Student: The target is the ribosome assembly RNA-binding protein YhbY from Myxococcia: MAPPPRPAPPLSGNQSRHLRALAHSTKPVVQVGKNGWSAGLRAEIDAALLAHELIKVRITGEAPLDSGALAVHIAAENGAAVVQTVGHTLTVYRRHPNKPKIELPKRRQGARP

The starting antibody Fv, with heavy (HC) and light (LC) chains each numbered sequentially, is: VH: QVQLQESGPGLVAPSQSLSITCTVSGFSLTSYYVNWVRQPPGKGLEWLGMISRGGSTYYNSALKSRLSISKDNSKSQVFLKMNSLHTDDTARYYCARRKNGRFDYWGQGTTVTVSS VL: DIVLTQSPASLSASVGETVTITCRASGNIYGLLAWYQQKQGKSPQLLVYYADRLEDGVPSRFSGSGSGTQYSLKINSLQPDDFGSYYCQHVWPKVTFGGGTKLEIK

Modelled complex:
Amino acid sequence: MAPPPRPAPPLSGNQSRHLRALAHSTKPVVQVGKNGWSAGLRAEIDAALLAHELIKVRITGEAPLDSGALAVHIAAENGAAVVQTVGHTLTVYRRHPNKPKIELPKRRQGARP
Amino acid sequence: QVQLQESGPGLVAPSQSLSITCTVSGFSLTSYYVNWVRQPPGKGLEWLGMISRGGSTYYNSALKSRLSISKDNSKSQVFLKMNSLHTDDTARYYCARRKNGRFDYWGQGTTVTVSS
Amino acid sequence: DIVLTQSPASLSASVGETVTITCRASGNIYGLLAWYQQKQGKSPQLLVYYADRLEDGVPSRFSGSGSGTQYSLKINSLQPDDFGSYYCQHVWPKVTFGGGTKLEIK
């Protein structure tokens, strides 16, 4: 098994708000079904993160895991930051290592989150 | 108010089948997973299986060949069936609602004794 | 499947003491661990989930901690109502309970 990716840096409050705004009109590009977390799903999420950096993952009613379990796997095994959970949809972000598309706002010094 | 209540046969002979009904109120079976857990007298908790929001079932590997879980969303009922009973299946049987990372509501449980 | 090993199996303590119960997982469970209290003749009651999040209505003298394979439940300033059995629980991919810890009054 390949070594785990580096943990994503924590998102500041203004960075999370920026990503939530960008994600508002996007549709889920990955679904989680009966098989739950698998090597295939991990690879699919990795490919989607490379293509889009910011994605939504939908958890179907048949899935054996909830959003909390999905979030910890994506963070640990894809190195992605969790932006939000709305219902059964999880929004995650990972900056492309070479060709980033999304520019995050800088963290504010001394500002409240 | 969220409630779960188990109803079962009490006493059952070995080799027969056990059927237990979990009746829920205060939430929809299309919104939450329901789990089954048992506890033999004086012993710990053992997970039996669950049924998802969409009706998929997942079972304890050691017991899978004898277990069946189903539900009727319109009646707010979840059913546990266990075949080929042994005396060591004697236990208190619980149903519990699953919420993100936890079982937040449990029924009071029903005792099933398997005895000749 | 993940196996949870709880220790100690039993523990005697006095009111006012602080106790710690541990739960070791056979593999990384990513903090997906809950703690339950069960009093004699009653159903389990949730205390902690996601390793360190206290369920609403649970006294703040209860706290959970841990990561990876090692987790703990700490009870500060034991009260008479705290005596009973405690179980850790892993909730995914399948559900597993620890063997339990009986906490008895000294």

How does it sit?

Tutor: HC CDR2 hydrogen-bonds along target I59 to E62, while HC R98 forms a salt bridge with target D66. Target P64 nestles among HC Y33, M50, Y58 and LC W92, and LC Y30, L32 and Y50 cover the neighbouring helix. All structures and outcomes here are computed, and none has been measured. Each candidate is compared with the parent sequence, the best so far.

Student: Would binding suffer with HC S to D at position 52, Y to S at 58 and G to L at 101?

Tutor: Yes, severely, by prediction. No reliable pose emerges. The original residues hydrogen-bond to target G61, E62 and D66, but the damage can't be assigned to one mutation.

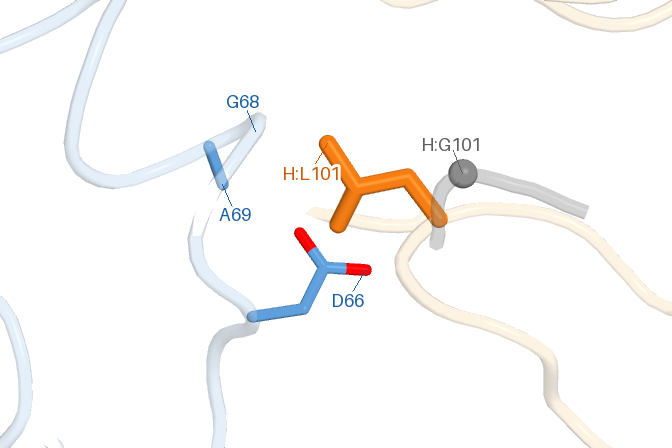
HC G101L overlaid on the parent's pose near target D66, G68 and A69, with the old side chain gray, the new orange and the target blue. These views use one predicted model apiece and draw its polar contacts as dashes; the discussion ignores those that don't recur across predictions.

Student: What is the expected effect of HC R to W at position 53, with LC Y to H at 30 and Y to S at 50?

Tutor: Essentially none. W53 loses arginine's bonds to the target backbone but still meets G61 and H88, while H30 keeps the bond to target E77. The parent stays.

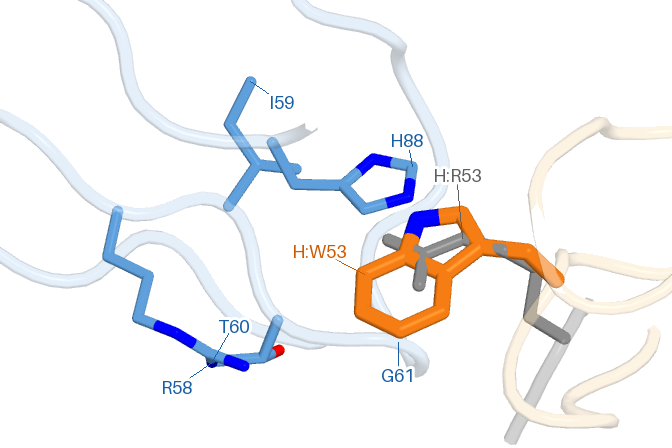
HC R53W beside target T60, G61 and H88.

Student: Which way does binding move with HC G to P at position 54, S to Y at 56 and G to R at 101?

Tutor: Sharply downward in the prediction, with no dependable pose. Both glycines bond to the target through their backbones, and proline or bulky side chains may disrupt such close approaches.

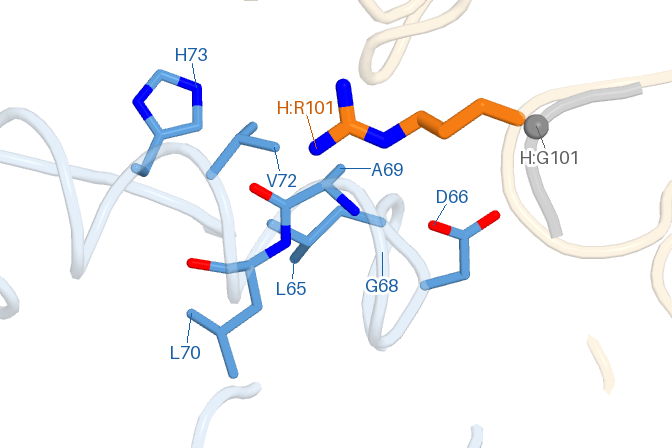
HC G101R overlaid on the parent's pose near target D66, G68 and A69.

Student: Does HC G to S at position 54 alone raise binding?

Tutor: It doesn't; predicted binding falls. Serine adds hydrogen bonds to the backbone of target G61 and E62, but HC S56 loses its bonds to E62, possibly offsetting the gain.

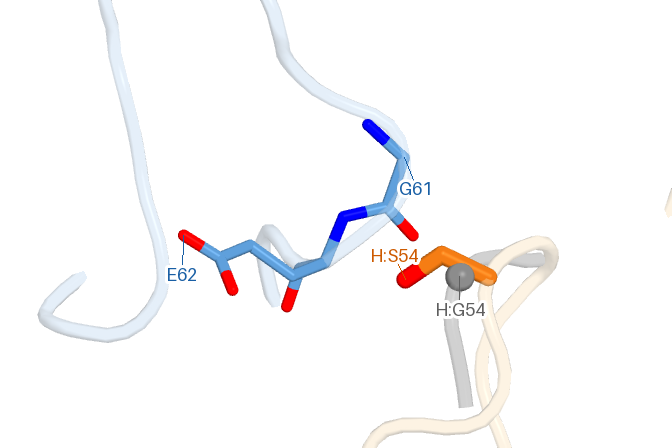
HC G54S beside target G61 and E62.

Student: Would HC R to Q at position 53 and G to H at 101, with LC Y to T at 30, raise or lower binding?

Tutor: Lower it greatly, the prediction says. Residues touching target H88, D66 and the helix change together, and no credible pose remains to separate their effects.

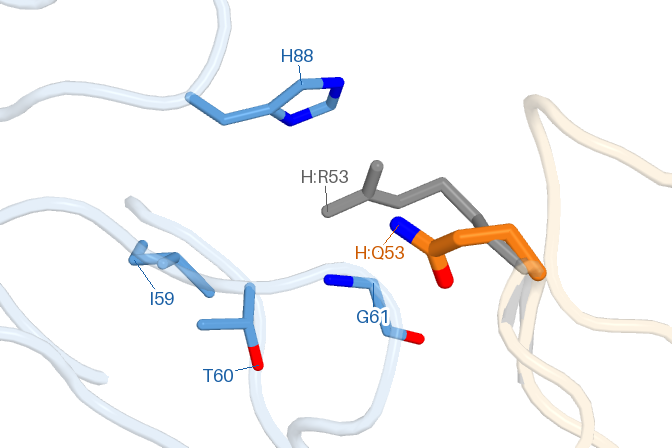
HC R53Q overlaid on the parent's pose near target I59, T60 and H88.

Student: Would binding suffer with just HC R to N at position 53?

Tutor: Yes, a large loss is predicted, without a reliable pose. Arginine reaches target I59, T60 and H88; asparagine is probably too short to fill that space.

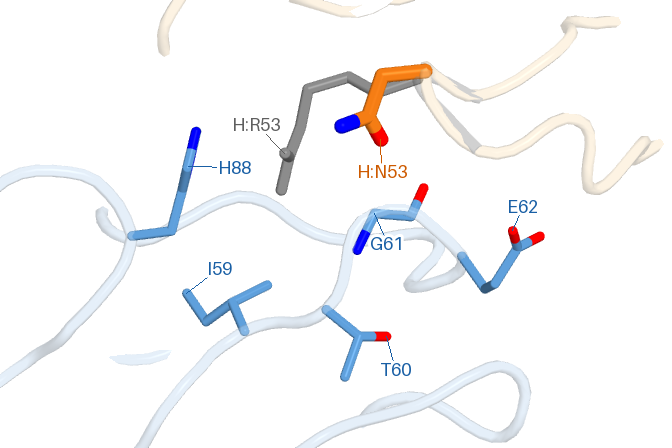
HC R53N overlaid on the parent's pose near target I59, T60 and H88.

Student: What should I expect from HC R to A at position 53, R to S at 98 and N to S at 100?

Tutor: Greatly diminished predicted binding. No convincing pose forms, plausibly because both R53's reach and the salt bridge to target D66 disappear.

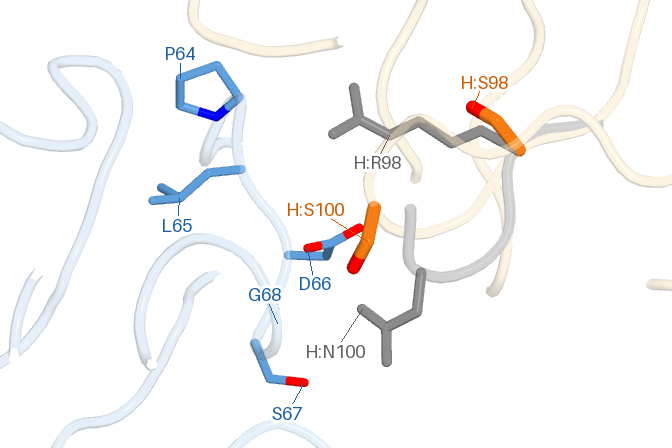
HC N100S and R98S overlaid on the parent's pose near target D66 and S67.

Student: Which direction for LC W to Y at position 92?

Tutor: Upward: predicted binding improves. Tyrosine keeps tryptophan's contacts with target W37, P64, L65, A69 and H73, and adds a hydrogen bond to W37's backbone. A ring with a hydroxyl seems to suit this partly polar site. This becomes the parent sequence.

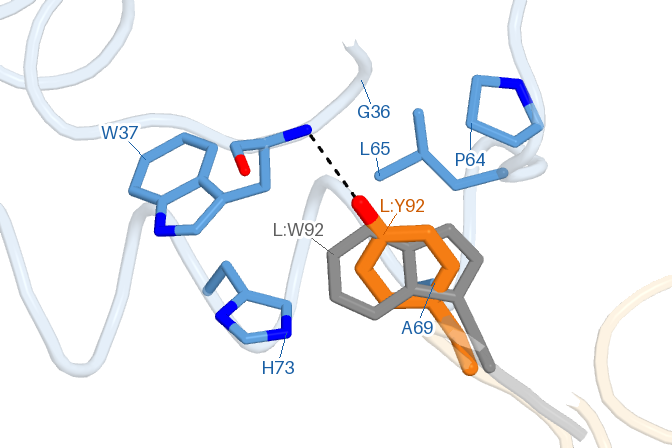
LC W92Y among target W37, P64 and H73.

Student: Does HC S to G at position 56, with LC Y to W at 30 and Y to K at 92, raise binding?

Tutor: It doesn't; predicted binding drops steeply. K92 only grazes target P64 and H73, W30 leaves V72 and H73, and G56 keeps just its backbone bond to E62. Losing the ring at 92 probably contributes.

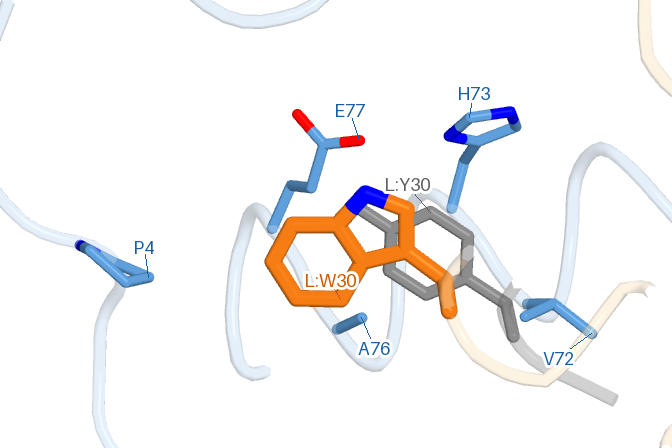
LC Y30W beside target A76 and E77.

Student: Would HC R to K at position 53, Y to M at 58 and G to L at 101 raise or lower it?

Tutor: Lower it greatly, most likely, as no pose is convincingly predicted. Lysine keeps the charge but lacks arginine's broad hydrogen-bonding tip, and methionine lacks the hydroxyl suited to target K34 and E62. Replacing G101 could also be responsible.

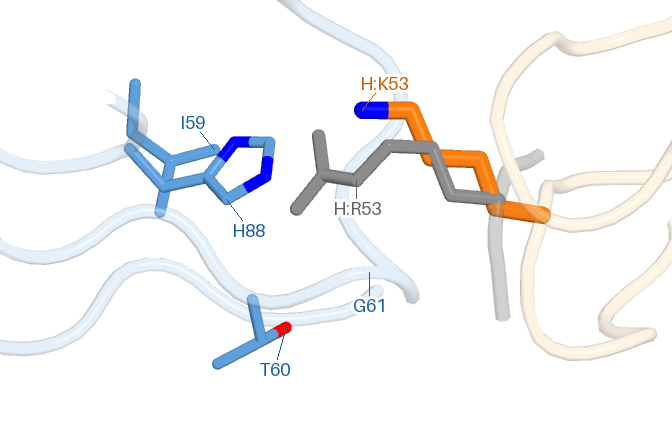
HC R53K overlaid on the parent's pose near target I59, T60 and H88.

Student: Would binding suffer with HC Y to P at position 33, S to A at 52 and R to M at 53?

Tutor: No, it is predicted to hold steady, so the parent stays. Several bonds to the target backbone vanish and P33 makes no lasting contact, yet M53 still lies against target G61 and H88. Filling that space may matter more than charge.

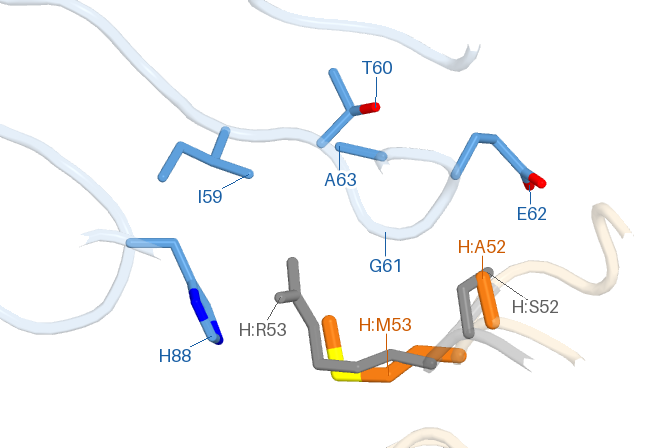
HC R53M and S52A near target G61, E62 and H88.

Student: What is the expected effect of HC M to S at position 50 and S to H at 56?

Tutor: Much weaker predicted binding. S50 gives up methionine's nonpolar contact with target P64, and H56 merely brushes E62, where serine hydrogen-bonds. Either loss could matter.

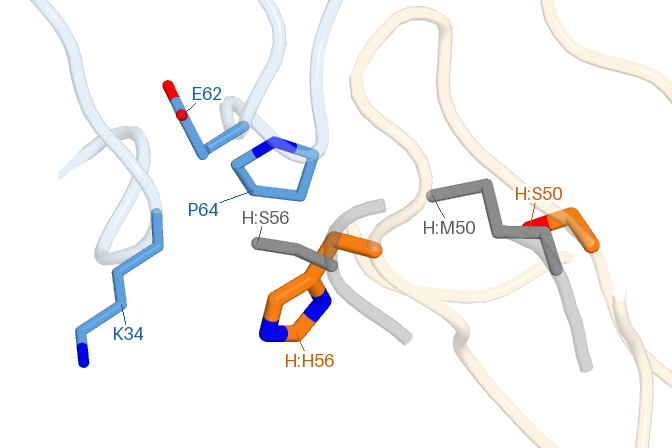
HC S56H and M50S near target E62 and P64.

Student: Which direction for HC K to D at position 99 and N to D at 100?

Tutor: Upward, by prediction, giving a new parent sequence. D99 loses lysine's faint contact with target D66. D100 bonds to target G68's backbone but puts a negative charge near D66, so the contacts don't readily explain the gain.

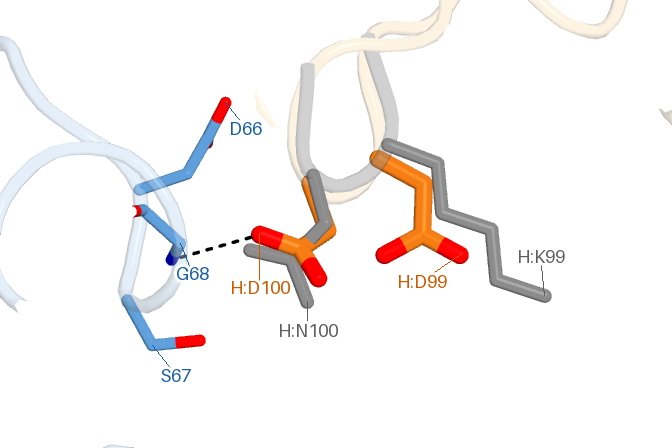
HC N100D and K99D near target D66, S67 and G68.

Student: Does HC S to N at position 56, with LC Y to S at 30, raise binding?

Tutor: It doesn't; the predicted fall is large. N56 still bonds to target E62, but S30 abandons most of tyrosine's contact with V72, H73 and A76, making it the likelier cause.

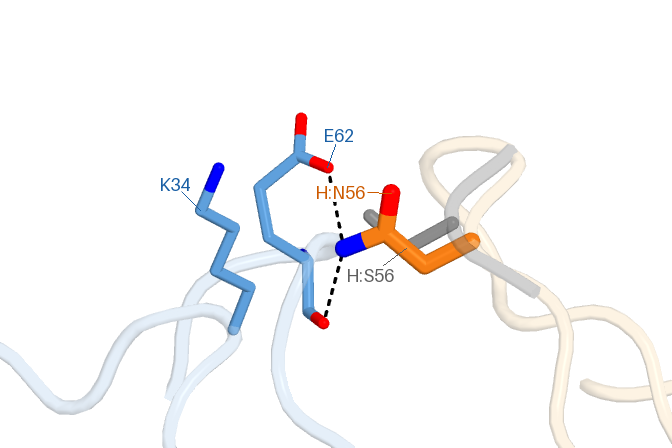
HC S56N near target K34 and E62.

Student: Would HC Y to W at position 33, with LC Y to D at 30, raise or lower it?

Tutor: Lower it, the prediction suggests. W33 touches target A63 to L65 without tyrosine's hydrogen bonds, while D30 trades helix contact for probable repulsion from target E77.

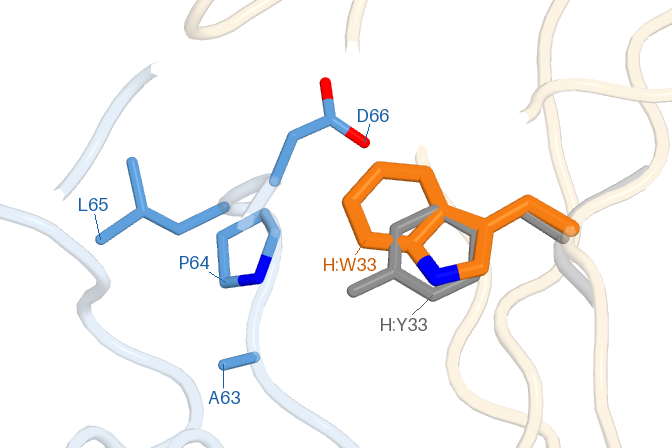
HC Y33W beside target A63, P64 and L65.

Student: Would binding suffer with HC Y to H at position 58 and D to N at 100?

Tutor: Yes, it is predicted to. N100 removes the like-charge pairing and gains hydrogen bonds, but H58 loses those to the backbone of target K34 and E62, and HC M50 leaves P64. These losses may outweigh the gains.

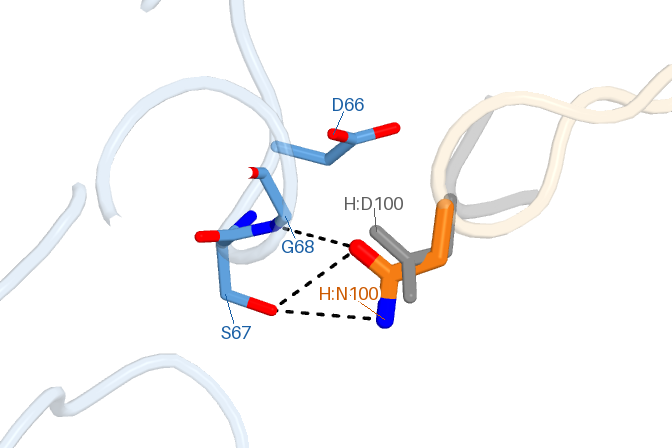
HC D100N beside target D66, S67 and G68.

Student: What should I expect from HC Y to L at position 33 and G to S at 54, with LC P to D at 93?

Tutor: Enhanced predicted binding, so all three carry forward. L33 keeps contact with target P64 without tyrosine's hydrogen bonds, S54 adds bonds to G61 and E62, and D93, like proline, makes no lasting contact. Since S54 alone fares worse in an earlier parent, context seems to matter, and no single mutation earns the credit.

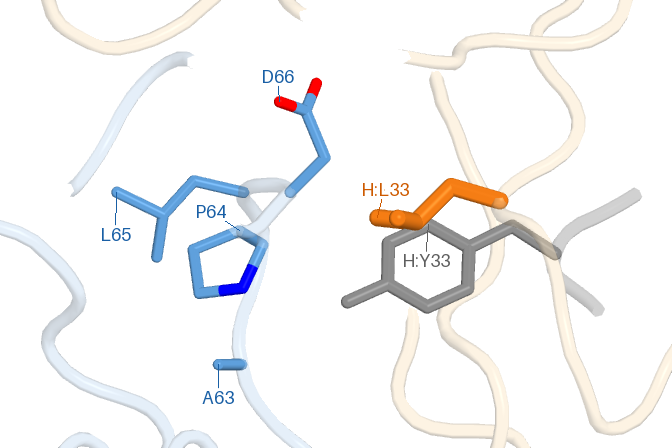
HC Y33L near target A63, P64 and L65.

Student: Which design is best overall?

Tutor: That last candidate, predicted to bind far better than the start, with a confidently modelled interface. It carries HC L33, S54, D99 and D100, plus LC Y92 and D93: VH: QVQLQESGPGLVAPSQSLSITCTVSGFSLTSYLVNWVRQPPGKGLEWLGMISRSGSTYYNSALKSRLSISKDNSKSQVFLKMNSLHTDDTARYYCARRDDGRFDYWGQGTTVTVSS VL: DIVLTQSPASLSASVGETVTITCRASGNIYGLLAWYQQKQGKSPQLLVYYADRLEDGVPSRFSGSGSGTQYSLKINSLQPDDFGSYYCQHVYDKVTFGGGTKLEIK

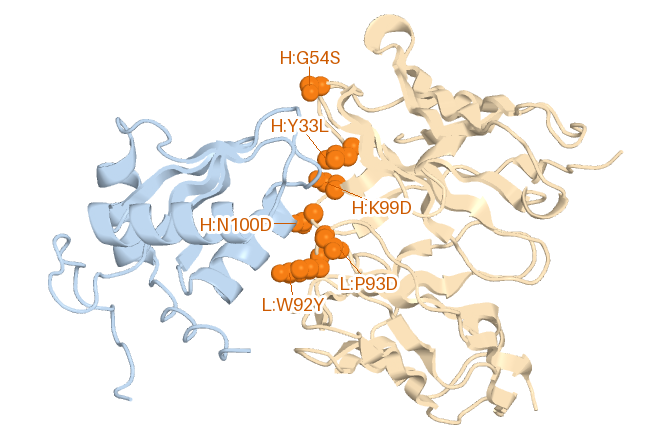
The final complex, with the target pale blue, the binder pale orange and changed side chains as orange spheres.

Student: So what does this target want?

Tutor: The predictions favor a long or bulky side chain at HC 53 against target G61 and H88, serine at HC 56 beside E62, and HC L33, M50 and Y58 around P64. They favor tyrosine at LC 92, which finally meets target W37 and H73 and bonds to E77, and a ring at LC 30 along the helix. Near target D66, the best design keeps HC R98's salt bridge and G101's backbone bond, alongside aspartates at 99 and 100.

The clearest thing to avoid is asparagine at HC 53. Replacing HC G101, shrinking HC M50, or putting small or acidic residues at LC 30 also looks unfavorable, though those mutations appear only in combination.